# Shaping a minibinder against MraZ

This site on the transcriptional regulator MraZ, from a Deltaproteobacteria bacterium, mixes aliphatic and aromatic side chains with charged ones across helices, strands and loops. A 68-residue helical binder must fit that uneven surface while compensating the polar groups it takes out of water.

Target: MSKEEAAFRGEYYQSIDPKGRIILPAKFRDVLSQRYDQNLIITKHLDKCLMAFPVAEWIVKENELKKLPTGRRDVRMLKRFYMASASECTLDRQSRIVIPPSLKQFAGLEKNIVIAGAIDHFEIWERELFCEFTGLDESIQDSEEMQAILNPLNF

Starting binder: SVDDLSPEERRLFMRFFRRYVRRSGNPEYREIFGDATPDDPPSFALAYLYFRLFIDRAALRRFLRRAR

In silico complex, binder last:
Amino acid sequence: MSKEEAAFRGEYYQSIDPKGRIILPAKFRDVLSQRYDQNLIITKHLDKCLMAFPVAEWIVKENELKKLPTGRRDVRMLKRFYMASASECTLDRQSRIVIPPSLKQFAGLEKNIVIAGAIDHFEIWERELFCEFTGLDESIQDSEEMQAILNPLNF
Amino acid sequence: SVDDLSPEERRLFMRFFRRYVRRSGNPEYREIFGDATPDDPPSFALAYLYFRLFIDRAALRRFLRRAR
Repeated sequence: MSKEEAAFRGEYYQSIDPKGRIILPAKFRDVLSQRYDQNLIITKHLDKCLMAFPVAEWIVKENELKKLPTGRRDVRMLKRFYMASASECTLDRQSRIVIPPSLKQFAGLEKNIVIAGAIDHFEIWERELFCEFTGLDESIQDSEEMQAILNPLNF
Repeated sequence: SVDDLSPEERRLFMRFFRRYVRRSGNPEYREIFGDATPDDPPSFALAYLYFRLFIDRAALRRFLRRAR
């Protein structure tokens, strides 16, 4: 079994406690131990959720963002949004991570959450928002058109 | 890469991406990408790089599968 096949997959419906602690799903802990380490970068997503990256994967994203020209306002705003909010977190002995209060507030993580795999990282969502994001009726009507757009782009 | 896209593919991507931005309802998307257009290569490249780096393909497939 190859380390390259370990990836964050699946959706896990869980709770966050009042102190901002979550328990990482066992399969995600396995991905970290097999392929990475116990250190994560947690940052905001423009979809109003949080992203959690193994540090090695975040460095790849960060290096791509660093290549962008700094003279453009849109580039500076994007860099500030993702880089300035990034916070390092480490799994504790009970396989929990503590979400910093500002990120908890940004994503509205009060009790019911979803931890969703995204192959090289995972996302942390407020549950109702996740269900709304994945179940929009307007997007159902556009799905065939969206496929026609995405297929030529190799998605 | 962005260099592999034809002008037609660039327009198709921007049409998709603008819909994605508008449907999210998040004002930060509009602040960052509101003026993005296929006729401004740097704004297109930013939108395309952002999509490639941060849009979860598994979430998009779940999104598209529910629509079908």

All structures and binding effects here come from computation rather than experiment. Each round makes replacements in the template, the best design so far, and is judged against it.

## Round 1

The replacement is L to H at position 46, in the binder's third helix, where leucine rests against target D74, V75 and L78. The predicted effect is strongly negative, and the binder cannot be placed reliably. A polar imidazole probably suits this largely aliphatic patch poorly.

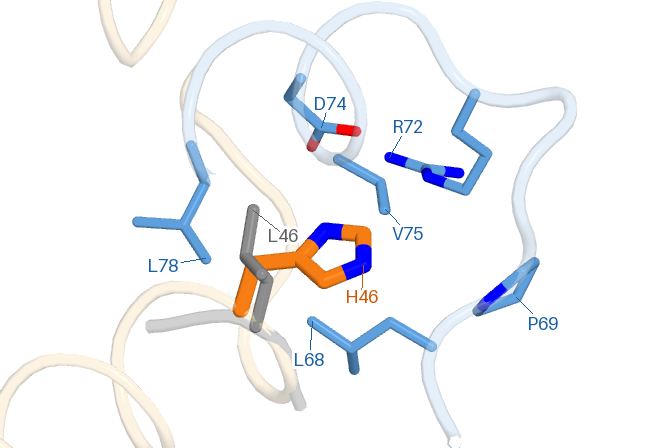
L to H at position 46, with the old side chain gray, the new one orange and target residues, including D74, V75 and L78, blue. The close-ups each come from a single predicted structure, whose polar contacts are dashed; the text follows the consensus of the predictions, so the two can differ.

## Round 2

This round pairs R to Y at position 19 with R to M at position 68. Binder R19, in the first helix, forms a salt bridge with target E145, while the terminal R68 has no stable partner. The predicted effect is neutral, and the template stays. Neither new side chain settles on the target, so the bridge appears dispensable here.

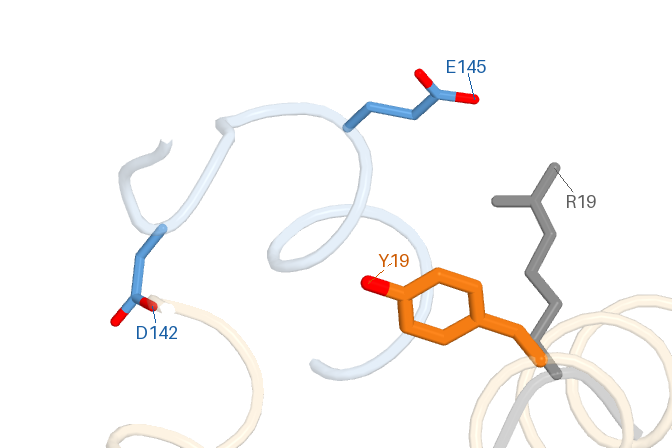
R to Y at position 19, near target D142 and E145.

## Round 3

The second helix takes I to E at position 32 and F to M at position 33. The isoleucine contacts target L46, M77 and L78, and the phenylalanine shares L78. The predicted effect is strongly negative, leaving no dependable binding geometry. Burying a carboxylate among those side chains is a likely cost, although losing the aromatic ring may contribute.

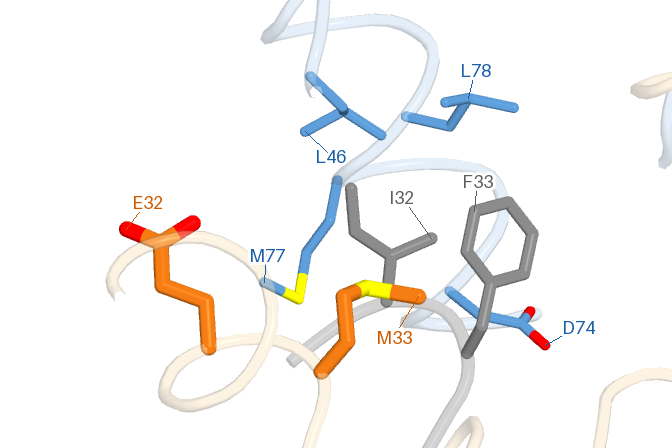
I to E at position 32 and F to M at position 33, overlaid on the earlier pose beside target L46, M77 and L78.

## Round 4

Next comes L to Y at position 46, again replacing the leucine against target D74, V75 and L78. The predicted effect is negative, and the binder's placement becomes uncertain. Like histidine, tyrosine offers a flat ring with a polar group, where a branched hydrocarbon seems to fit better.

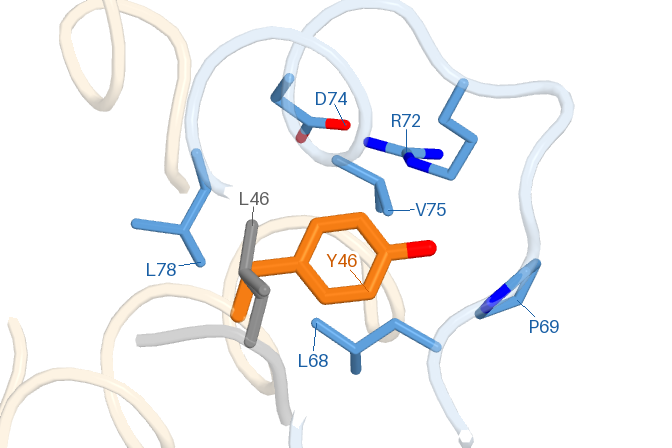
L to Y at position 46, with target D74, V75 and L78.

## Round 5

E to D at position 31 shortens a second-helix side chain lying against target M77. In the prediction the effect is neutral, so the template keeps glutamate. Aspartate still touches M77 and adds a backbone hydrogen bond with target R73, suggesting that exact length matters little here.

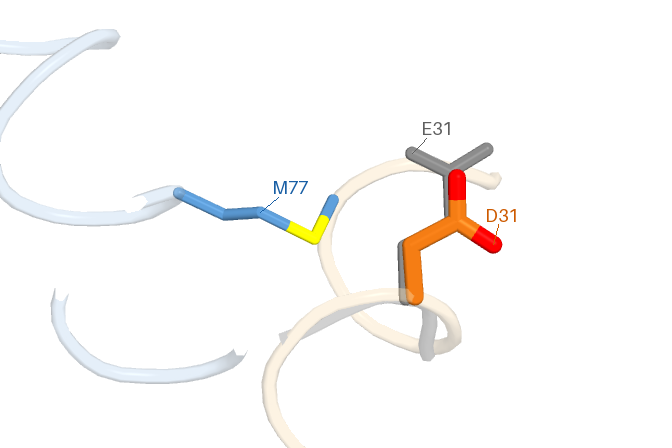
E to D at position 31, beside target M77.

## Round 6

E to L at position 31 accompanies Y to M at position 50. The glutamate touches target M77; the tyrosine, in the third helix, contacts target L46, L78 and Y82 and hydrogen-bonds to Y82. Their joint predicted effect is negative, with no trustworthy pose to inspect. Methionine lacks the ring and hydroxyl, which may explain the loss, but either replacement could be responsible.

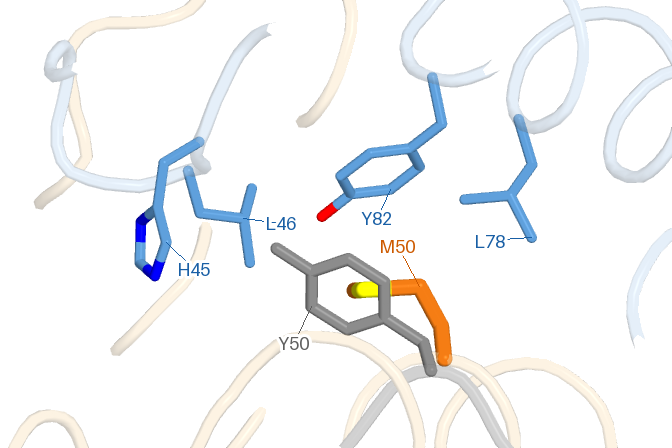
Y to M at position 50, among target H45, L46, L78 and Y82.

## Round 7

F to R at position 54 changes the end of the third helix. Phenylalanine nestles among target M51, F53, K61 and L65, with a backbone hydrogen bond to H45. The predicted effect is large and negative, and no clear docking emerges. Arginine presumably brings an unwelcome charge into a mostly nonpolar pocket bordered by lysine.

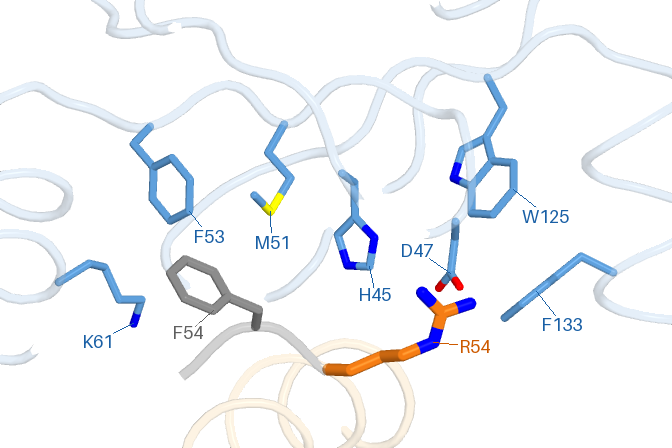
F to R at position 54, overlaid on the earlier pose near target H45, M51, F53 and K61.

## Round 8

D to P at position 56 alters the loop before the fourth helix, where aspartate touches target A118. The predicted effect is strongly positive, and this design becomes the template.

Proline lies against target H45, D47, W125 and F133. Elsewhere, binder Y50 gains a hydrogen bond to target H45 and binder F51 reaches target L153, though some other contacts lapse. The ring probably restrains the loop while offering an uncharged surface to the aromatics, close to an acid that would repel aspartate.

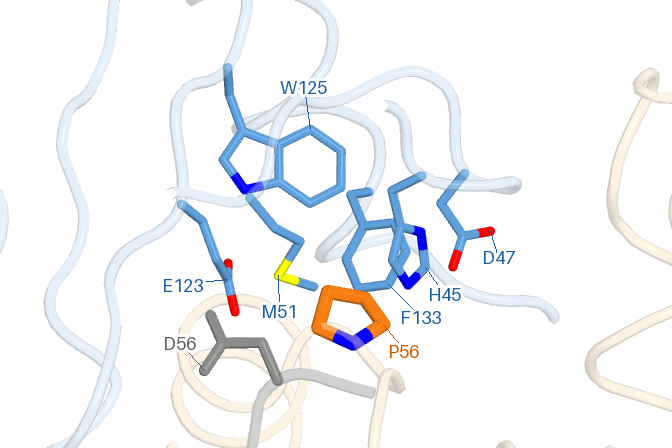
D to P at position 56, with the old binder overlaid on the new pose near target H45, D47, W125 and F133.

## Round 9

The replacements are R to K at position 19 and F to A at position 51. In this template the arginine touches target S139, and the third-helix phenylalanine covers target L150, L153 and F155. Together they have a strongly negative predicted effect. Lysine only grazes S139 and I140, and alanine scarcely reaches L153 and F155. Lost hydrophobic packing is the likelier cause, though it is not tested alone.

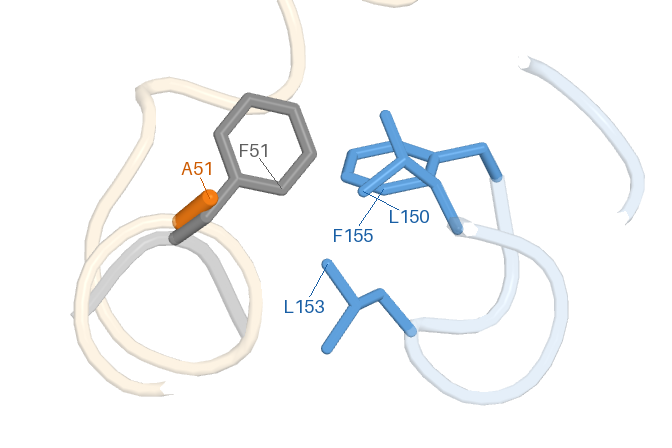
F to A at position 51, facing target L150, L153 and F155.

## Round 10

L to R at position 46 replaces a leucine now contacting target L68, D74, V75 and L78. The predicted effect is strongly negative, without a credible pose. Arginine could in principle pair with D74, but histidine, tyrosine and arginine all point to a preference for compact, nonpolar packing.

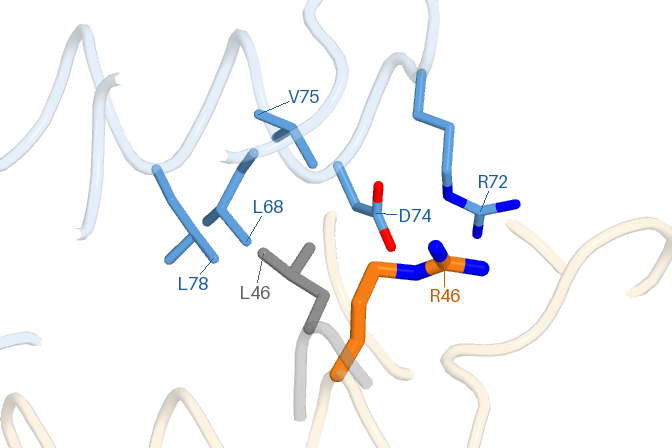
L to R at position 46, among target L68, D74, V75 and L78.

## Round 11

P to R at position 56 comes with A to Y at position 58. The proline contacts target H45, D47, W125 and F133; the fourth-helix alanine touches target A116 and makes a backbone hydrogen bond with E123. The predicted effect is negative. The binder shifts, with arginine against target A118 and tyrosine hydrogen-bonded to target E11. Like the original aspartate, arginine misses the aromatic patch, although tyrosine's bulk could also drive the result.

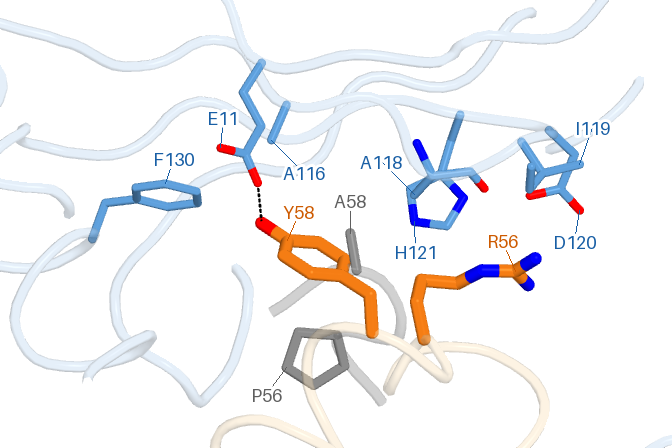
P to R at position 56 and A to Y at position 58, with the old binder overlaid on the new pose near target E11, A116 and A118.

## Round 12

E to A at position 28 trims a second-helix residue that leans on target F81. This has a large negative predicted effect. Alanine loses F81 and only brushes target L46, while distant contacts rearrange. Glutamate's methylenes may provide useful packing, though a role for its charge cannot be excluded.

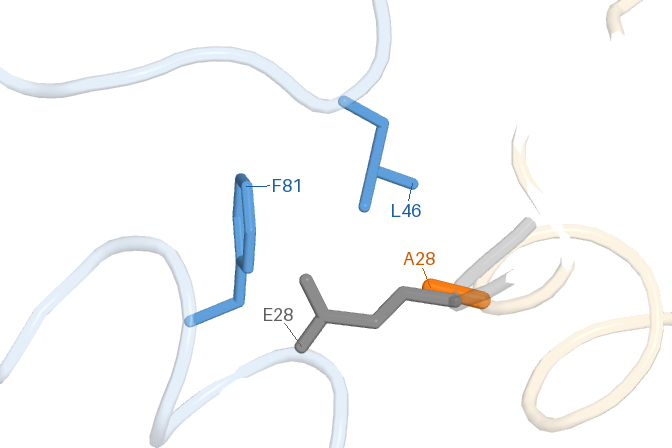
E to A at position 28, near target L46 and F81.

## Round 13

The third helix takes S to G at position 43 and F to V at position 51. Serine skims target R72 and D74, while phenylalanine covers target L150, L153 and F155. The predicted effect is strongly negative. Glycine remains peripheral, and valine keeps only L153. As in round 9, a smaller residue seems unable to span the patch, but glycine may also weaken the helix.

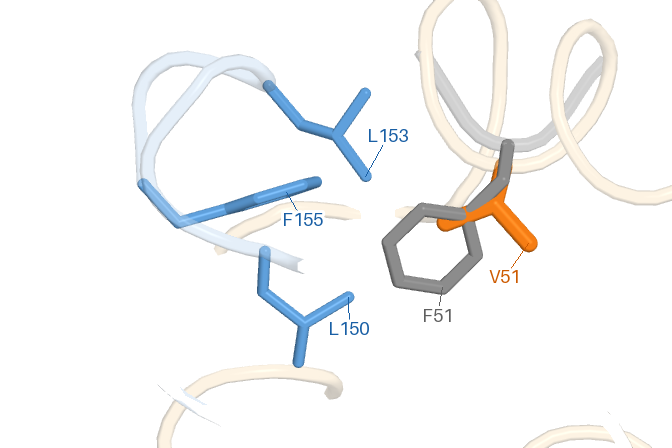
F to V at position 51, facing target L150, L153 and F155.

## Round 14

F to W at position 16 joins Y to H at position 50. The first-helix phenylalanine contacts target I140, M146 and I149; the tyrosine sits against target L46, L78 and Y82, hydrogen-bonding to H45 and Y82. The predicted effect is positive, and both replacements enter the template.

Tryptophan keeps only M146, while histidine retains the packing and the bond to Y82. The pose shifts, bringing binder F33, F51 and F54 against target L46, M146 and M51, respectively, as other contacts disappear. The local contacts do not explain the gain. Better overall seating might, and neither replacement can be credited alone.

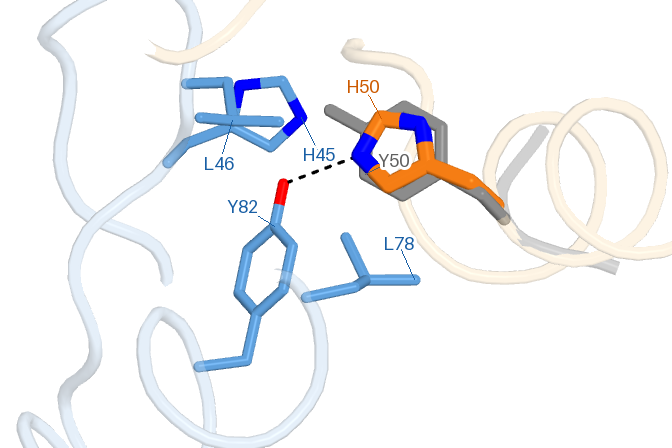
Y to H at position 50, among target H45, L46, L78 and Y82.

## Round 15

P to D at position 42 changes the start of the third helix, where proline touches target R72. The predicted effect is negative, even though aspartate keeps that contact and adds a salt bridge to R72. An ion pair competing with water may not repay the loss of proline's rigidity.

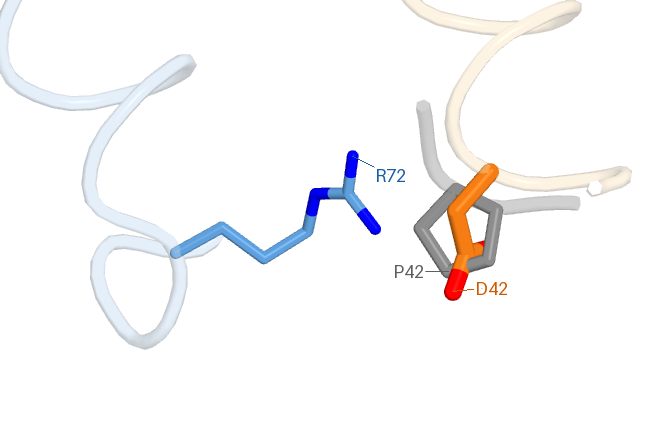
P to D at position 42, beside target R72.

## Round 16

P to K at position 42 is combined with A to P at position 59. The existing proline touches target R72, and the fourth-helix alanine touches target F133. The predicted effect is strongly negative.

In a shifted pose, lysine contacts R72 and makes a backbone hydrogen bond with it, but binder D40 loses its salt bridge to that arginine. The new proline meets target W125, F130, F133 and T134. Charge repulsion, lost rigidity at position 42 or strain in the fourth helix could outweigh the added contacts.

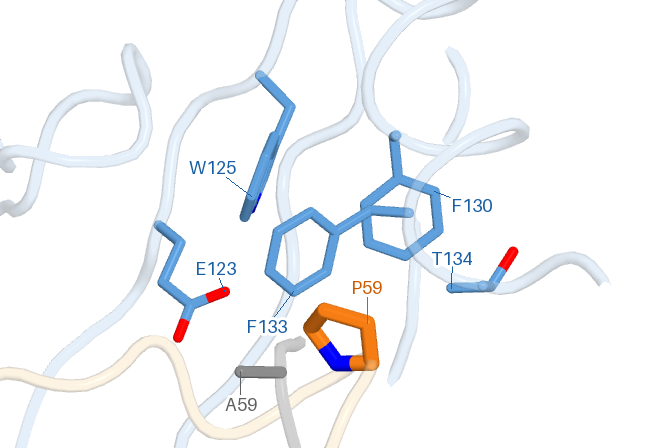
A to P at position 59, with the old binder overlaid on the new pose near target W125, F130, F133 and T134.

## What the target asks of a binder

The best design comes from round 14 and carries W16, H50 and P56. Relative to the start, the predicted effect is strongly positive, and the interface is modelled with confidence.

Final binder: SVDDLSPEERRLFMRWFRRYVRRSGNPEYREIFGDATPDDPPSFALAYLHFRLFIPRAALRRFLRRAR

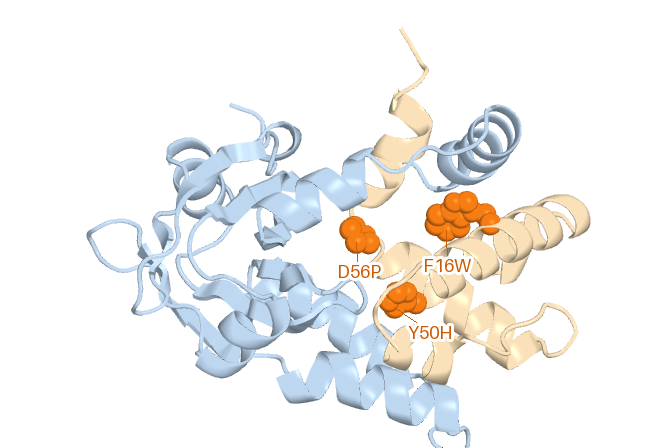
The final complex, with the target pale blue, the binder pale orange and side chains that differ from the start as orange spheres.

The predictions favor a hydrophobic face on the binder's third helix: leucine at position 46 against target V75 and L78, and phenylalanine at 54 beside target M51, F53 and L65. They also favor proline at 56 against target H45 and W125, glutamate over alanine at 28 beside target F81, and proline at 42.

Paired replacements give less direct support for nonpolar residues at binder positions 32 and 33, a large aromatic at 51, and tryptophan at 16 together with a hydrogen-bonding ring at 50 facing target Y82. Binder positions 19 and 31 appear to tolerate some variation.

The predictions disfavor putting charge into the hydrophobic patches, shrinking the side chains that cover them, or trading the proline at 42 for an extra salt bridge.